Researcher: The target is the putative outer membrane chaperone Skp (OmpH) from Betaproteobacteria: MKLMTRLTRYTLSASLCTAALLSCVPALAQTAPAKPSANAAASSGKIGFINTERILKDSALAKAAQQKLEAEFSKRDKELQDMAAKIKALNQKLEKDGPVMSDSDRINTQQQLVEMNREFQRKQREFGEDLNAKRNAALAIVLDKANKVVKEIAEKDNYDIIFQDAVYVNPRIDITDKVLKALDASGK

The starting minibinder is: SRRRELAELAGGLFRLFQEAYERLVRRARDDDDDDDDLRRRARAFERALDAQQAFRKFFMAYYLDFFD

Co-folded model of the target and the binder:
Amino acid sequence: MKLMTRLTRYTLSASLCTAALLSCVPALAQTAPAKPSANAAASSGKIGFINTERILKDSALAKAAQQKLEAEFSKRDKELQDMAAKIKALNQKLEKDGPVMSDSDRINTQQQLVEMNREFQRKQREFGEDLNAKRNAALAIVLDKANKVVKEIAEKDNYDIIFQDAVYVNPRIDITDKVLKALDASGK
Amino acid sequence: SRRRELAELAGGLFRLFQEAYERLVRRARDDDDDDDDLRRRARAFERALDAQQAFRKFFMAYYLDFFD
């Protein structure tokens, strides 16, 4: 689920009209006869932008999640390598010594290979399934926490909408660094 | 997304490796003990096993990268 999908709901129809309504009237404006367009403009118009790829690349939370996955799956990859090496060695013994093995020894070796490969294939399937599931869960956690930080910033700083996808963004409205700092401070 | 599609493809490939191996074992059990057949089956199995190691390493490297 993308971070901006929740925040985009706030102002779908207002963003086009907001460009026409950018004039601000301070809350302390006099009670002189209201100019019709000035009050409408003062009620909206603060726009932000976040680069979600930077959130996933640069946040301490994302880096920690990636490191944790790497540690687990590097260990599991090594275990699968070791299992495969044992299967390969036994298979090479069968290839080399099979013609001179007794029928009993050859059959027992073949059965051992079947069982070893069955276990290896089971663990390899689990490896793929678990990596996919745990990566998706980790991303969801990072994005969920980022969404909360973005919402807090939007409420505190009075943003009407925060975009995550644009052809062009003026750096003035890009709050990615602010979100990263807040996300890293809250990740403890 | 592209990552979800790749994950589904990888799962499919692992299942295909398992099915291919099970077929190989059934053929070996049913075949007579021709030495050349035994050697051919052993080499084919070894190549499939090596391919599985290579694919798993590619899959892991691709999935550990949260971006790209």

Modeller: Every structure and effect here comes from computational prediction, not measurement.

Researcher: The first mutant is Arg43Leu + Leu49Pro + Asp65Tyr. Binder Arg43 pairs with target Glu95, Leu49 nestles against target Ala84, Ile87, Lys88 and Phe120, and Asp65 makes little contact. Is it an upgrade?

Modeller: No, a large predicted downgrade, with no reliable pose. Proline probably disrupts the binder's second helix, though the swaps aren't separated.

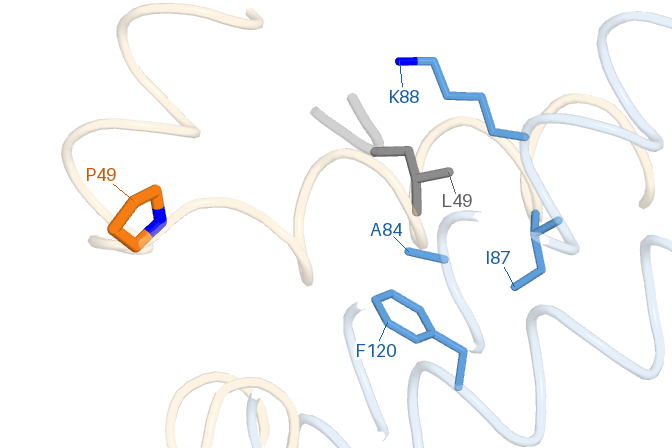
Leu49Pro, overlaid on the earlier pose, shows the old side chain gray, the new orange, and target Ala84, Ile87, Lys88 and Phe120 blue. Only one of the repeated predictions is pictured each time, with dashes for its possible hydrogen bonds; some don't hold up in repeat predictions, and the text doesn't count them.

Researcher: Binder Leu38 grazes target Gln110, and Phe45 meets target Ile87, Asn91 and Asn117. Would Leu38Ala + Phe45Leu tighten or loosen the grip?

Modeller: Neither, by prediction, so the start remains the working design. The pose shifts, but Leu45 still covers target Ile87 and Asn91, which may suffice.

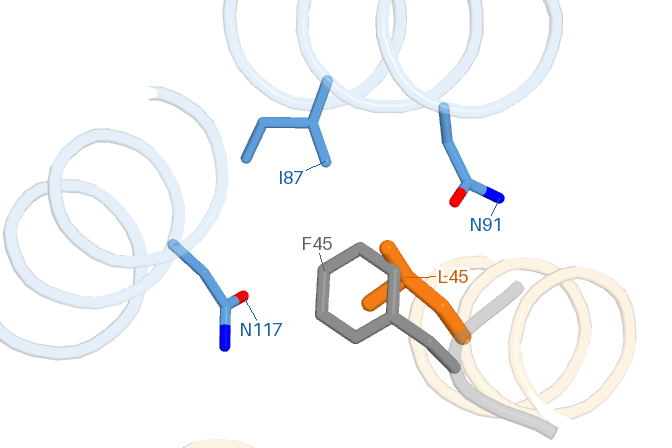
Phe45Leu is shown with target Ile87, Asn91 and Asn117.

Researcher: Judge Ala7Gly + Lys57Arg, where binder Ala7 skims target Asn132 and Lys57 salt-bridges target Asp77. Does binding drop?

Modeller: No, predicted binding holds steady, and neither swap is kept. Arg57 rests on target Gln81 instead, suggesting that bridge is dispensable.

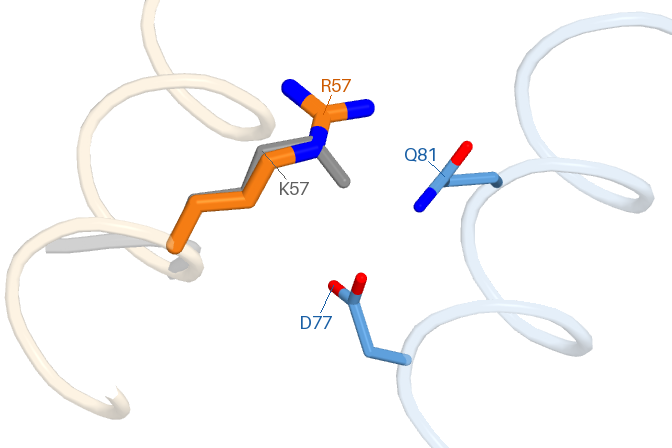
Lys57Arg is shown with target Asp77 and Gln81.

Researcher: Binder Phe17 brushes target Gln121, Asp33 pairs with target Arg106, and Glu46 bonds to target Lys88 and Gln92. Might Phe17Arg + Asp33Leu + Glu46Pro bind more poorly?

Modeller: Yes, far poorer binding is expected. No dependable pose emerges; a proline inside the second helix, unable to donate a backbone hydrogen bond, is again suspect.

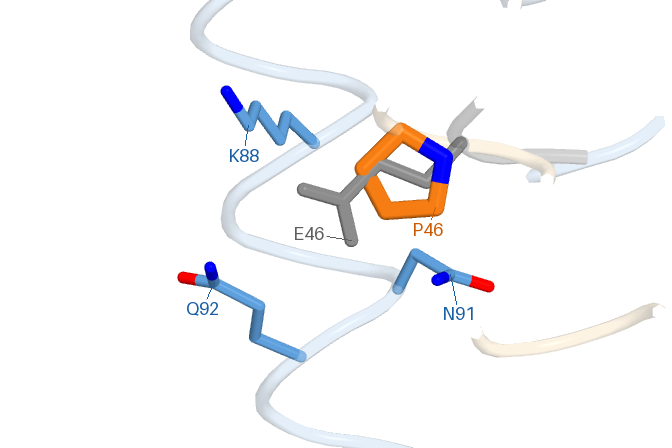
Glu46Pro is shown with target Lys88, Asn91 and Gln92.

Researcher: Asp33Gly + Phe45Ser + Met60Leu revisits two positions and replaces a methionine touching target Phe73, Asp77, Phe127 and Leu131. Should I worry?

Modeller: Yes, binding is predicted to worsen. The pose moves, the bridge to target Arg106 disappears, Ser45 only hydrogen-bonds target Asn91, and Leu60 reaches just the two phenylalanines. Thinner packing plausibly contributes.

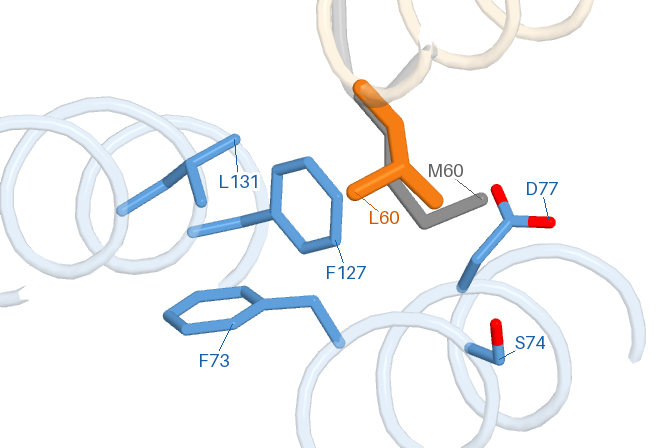
Met60Leu is shown with target Phe73, Asp77, Phe127 and Leu131.

Researcher: Binder Tyr21 touches target Asn117, while Arg56 bonds to target Asp77 and Gln124 and lies against target Leu80 and Phe127. What happens with Tyr21Asn + Leu49Ile + Arg56His?

Modeller: Predicted binding decreases sharply. With three interface residues changed and no trustworthy pose, contacts can't identify the cause.

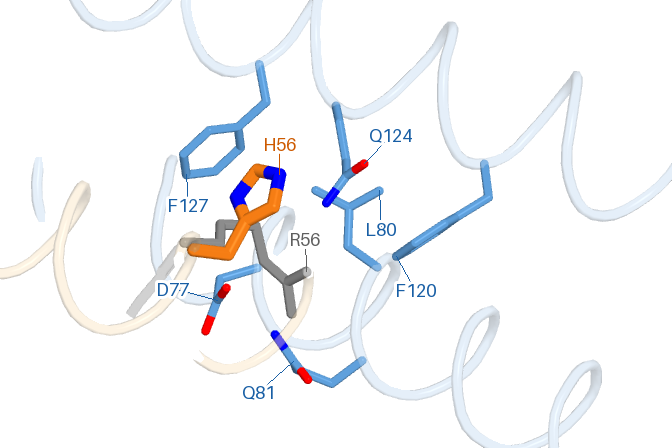
Arg56His is shown with target Asp77, Leu80, Gln124 and Phe127.

Researcher: Binder Gln18 rests on target Gln121. Is Gln18Lys + Phe45Leu an upgrade?

Modeller: No, a predicted downgrade. In a shifted pose, Lys18 has no stable partner and Leu45 retains only target Asn91. Phe45Leu was tolerated earlier, so the lysine or the combination may be responsible.

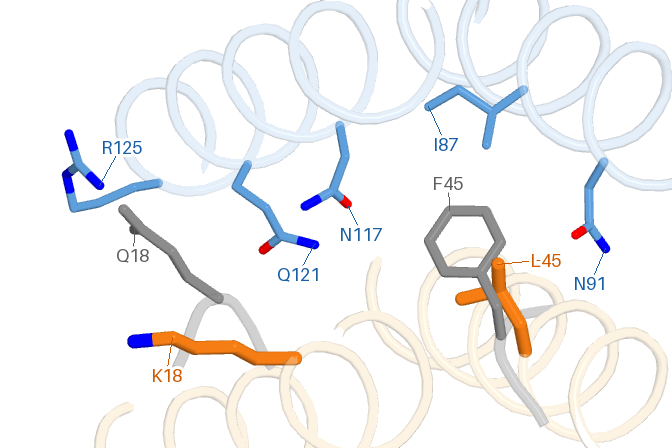
Phe45Leu and Gln18Lys are shown with target Ile87, Asn91, Asn117, Gln121 and Arg125.

Researcher: Binder Glu8 has no lasting contact, and Gln53 touches target Ala84. Would Glu8Asn + Gln53Glu tighten or loosen the grip?

Modeller: Tighten it, by prediction, making this the working design. Binder Glu53 still touches target Ala84 and Asn8 stays free, so their contacts don't explain the gain. Elsewhere, Phe17 settles against target Asn117 and Gln121, and Leu24 against target Leu113.

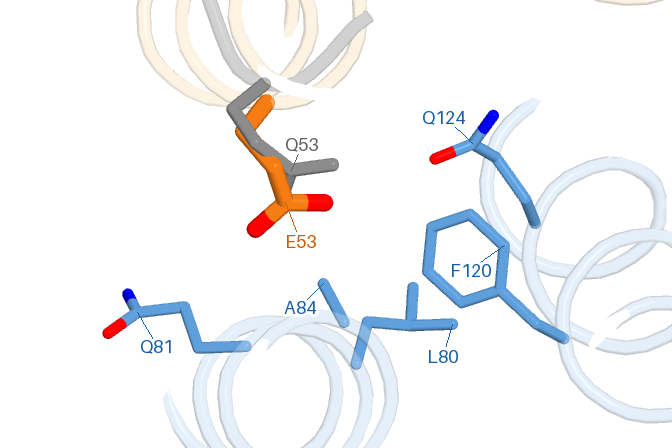
Gln53Glu is shown with target Leu80, Gln81 and Ala84.

Researcher: Judge Ala7Gly + Glu46Asn. Binder Ala7 is now free, and Glu46 salt-bridges target Lys88 near target Glu95. Does binding drop?

Modeller: Yes, modelled binding drops. Asn46 hydrogen-bonds target Asn91 and the Lys88 backbone but cannot pair charges. That loss probably matters, since Ala7Gly was tolerated before.

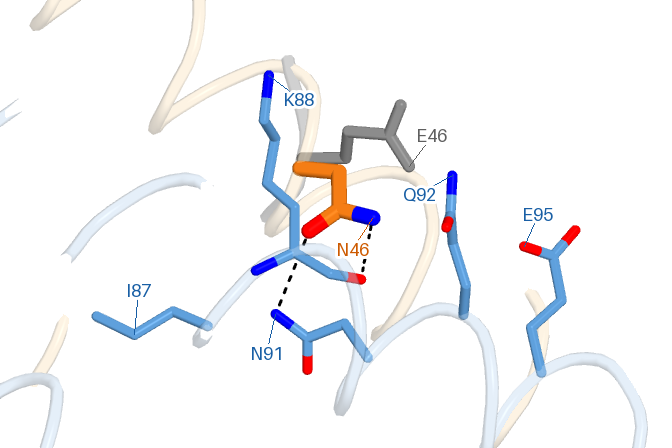
Glu46Asn is shown with target Lys88, Asn91 and Glu95.

Researcher: Binder Arg56 still pairs with target Asp77, while binder Lys57 now just grazes target Gln81. Might Arg56Tyr + Lys57Arg bind more poorly?

Modeller: Yes, much poorer binding is expected. Tyr56 touches target Leu80 and Gln124 but loses Phe127, and Arg57 takes over the bridge to no avail. The rigid ring may fit badly where a flexible chain lay.

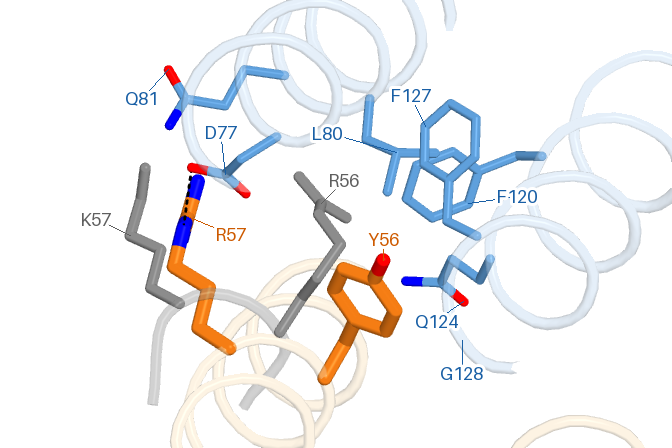
Arg56Tyr and Lys57Arg are shown with target Asp77, Leu80, Gln81, Gln124 and Phe127.

Researcher: Binder Tyr21 covers target Leu113, Val114 and Asn117, Leu24 shares that leucine, and Phe67 meets target Glu53, Leu56 and Lys57. Should Tyr21Phe + Leu24Ile + Phe67His worry me?

Modeller: Yes, binding is predicted to weaken. Phe21 lies on target Asn117 and Gln121, Ile24 disengages, and His67 leaves target Leu56. Lost hydrophobic contact may outweigh the new hydrogen bonds to target Arg125 and Arg135.

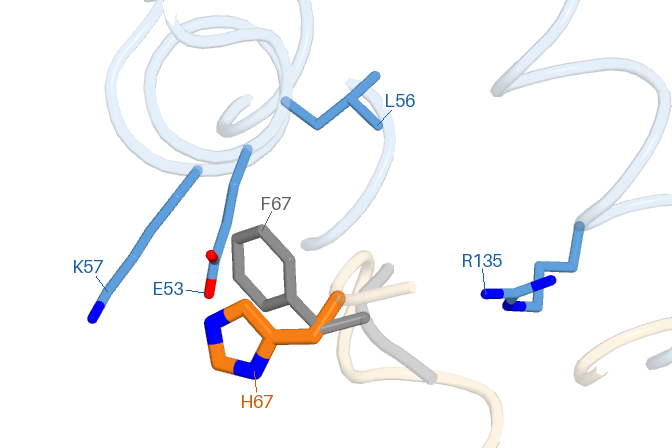
Phe67His is shown with target Glu53, Leu56, Lys57 and Arg135.

Researcher: Binder Phe17 lies on target Asn117 and Gln121, Asp50 pairs with target Lys88, and Glu53 touches target Ala84. What happens with Phe17Trp + Asp50Glu + Glu53Pro?

Modeller: Computed binding falls steeply, leaving no credible pose. Another proline in the second helix is the likeliest cause, so the other swaps can't be judged.

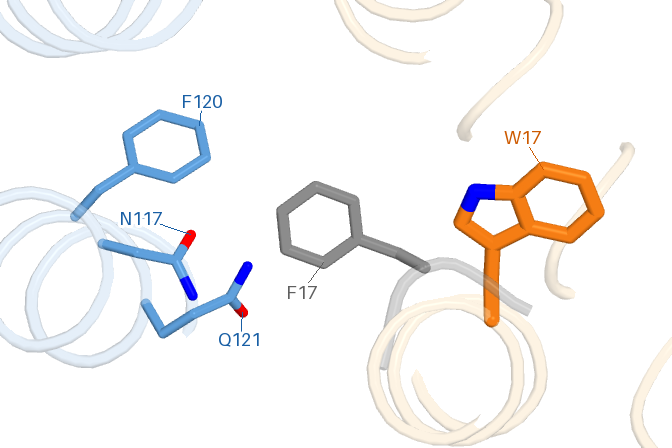
Phe17Trp is overlaid on the earlier pose with target Asn117, Phe120 and Gln121.

Researcher: Is Arg56Ile + Phe67Tyr an upgrade? It replaces the binder's partners for target Asp77 and Leu56.

Modeller: No, more of a predicted sidegrade, and it isn't kept. Ile56 loses the bridge but retains target Leu80, Gln124 and Phe127, while Tyr67 touches target Leu56 and Lys57. Packing may matter more than charge at position 56, though a new bridge from binder Glu53 to target Lys88 could compensate.

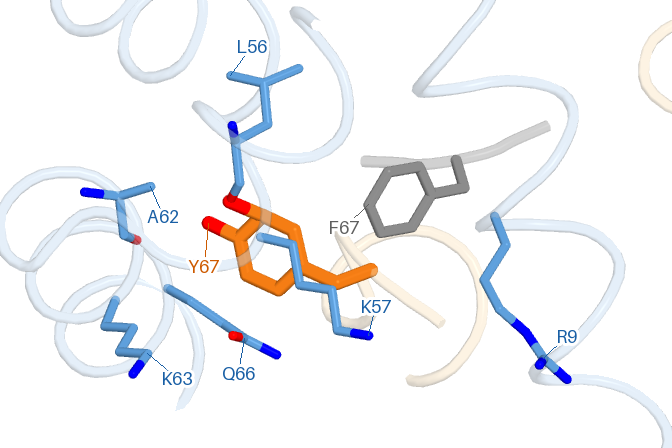
Phe67Tyr is shown with target Leu56, Lys57 and Ala62, the old binder overlaid on the new pose.

Researcher: Binder Arg43 and Arg56 pair with target Glu95 and Asp77, respectively. Would Arg43Tyr + Arg56Tyr tighten or loosen the grip?

Modeller: Loosen it greatly, by prediction, with the pose uncertain. Both charges vanish, and tyrosine at position 56 again looks a poor fit, although it isn't isolated.

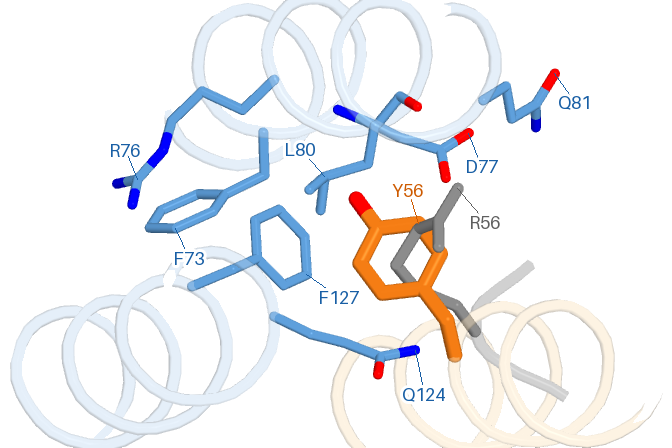
Arg56Tyr is shown with target Asp77, Leu80, Gln124 and Phe127.

Researcher: Judge Phe14Trp + Ala28Leu + Asp35Glu. Binder Phe14 and Ala28 skim target Gln121 and Gln110, respectively, and Asp35 touches target Pro99. Does binding drop?

Modeller: Yes, predicted binding drops. Trp14 reaches target Gln124 and Gly128, while the other two change little. The pose shifts, pulling Phe17 off its partners and Tyr21 off target Leu113, so added bulk may displace the first helix.

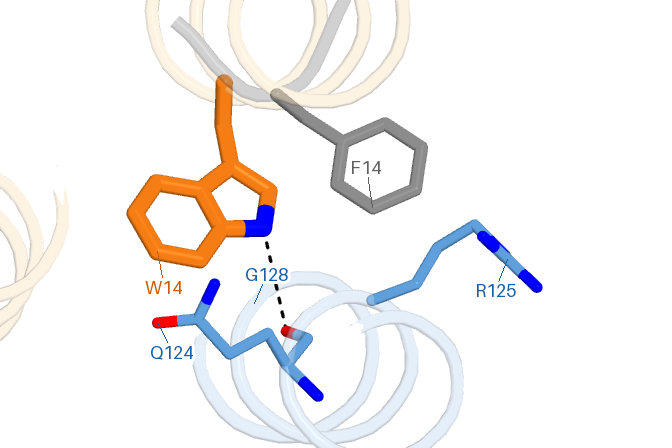
Phe14Trp is shown with target Gln124, Arg125 and Gly128, the old binder overlaid on the new pose.

Researcher: Binder Ala42 touches target Glu95 and has a backbone hydrogen bond with target Asn91; Tyr21 and Phe67 sit as before. Might Tyr21Trp + Ala42Tyr + Phe67Tyr bind more poorly?

Modeller: No, it is expected to bind better, and becomes the working design. Trp21 keeps target Leu113, Val114 and Asn117, Tyr42 adds target Leu94, and Tyr67 holds only target Lys57. Binder Phe14 gains target Gln121, Gln124 and Arg125. Larger rings at 21 and 42 may cover more hydrophobic surface, but no single swap can be credited.

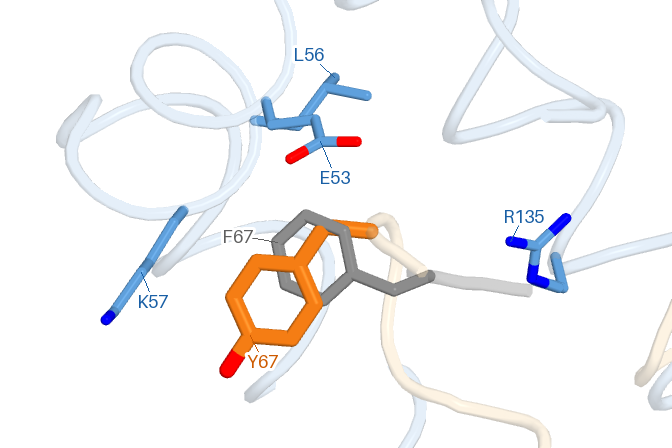
Phe67Tyr is shown with target Glu53, Leu56, Lys57 and Arg135.

Researcher: Which design is best overall?

Modeller: That one, with a confident modelled interface and far better predicted binding than the start. It carries Glu8Asn + Tyr21Trp + Ala42Tyr + Gln53Glu + Phe67Tyr: SRRRELANLAGGLFRLFQEAWERLVRRARDDDDDDDDLRRRYRAFERALDAQEAFRKFFMAYYLDFYD

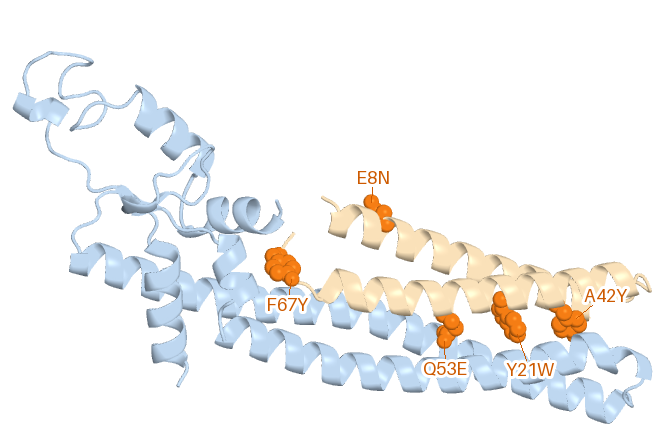
The final complex shows the target pale blue, the binder pale orange, and side chains differing from the start as orange spheres.

Researcher: What does this target want from a binder?

Modeller: The predictions favor an unbroken second helix laying hydrophobic side chains along the target's helices: Phe45 and Leu49 on target Ile87, Met60 on target Phe73 and Phe127, and Phe59, Tyr63 and Leu64 on target Leu131. Beyond it, binder Phe66 spans target Leu56, Leu69 and Ala138, though those last four binder positions are never varied.

They also favor acidic residues at binder 46 and 50 facing target Lys88, and arginine at 43 facing target Glu95. Binder 56 suits a side chain reaching target Leu80 and Phe127, either arginine or apparently isoleucine. Large aromatics at binder 21 and 42, and glutamate at 53, belong to the favored combinations.

They argue against proline in the second helix, tyrosine at 56 and, more tentatively, swaps that pull the first helix off target Leu113 or thin the packing at 45 and 60 together.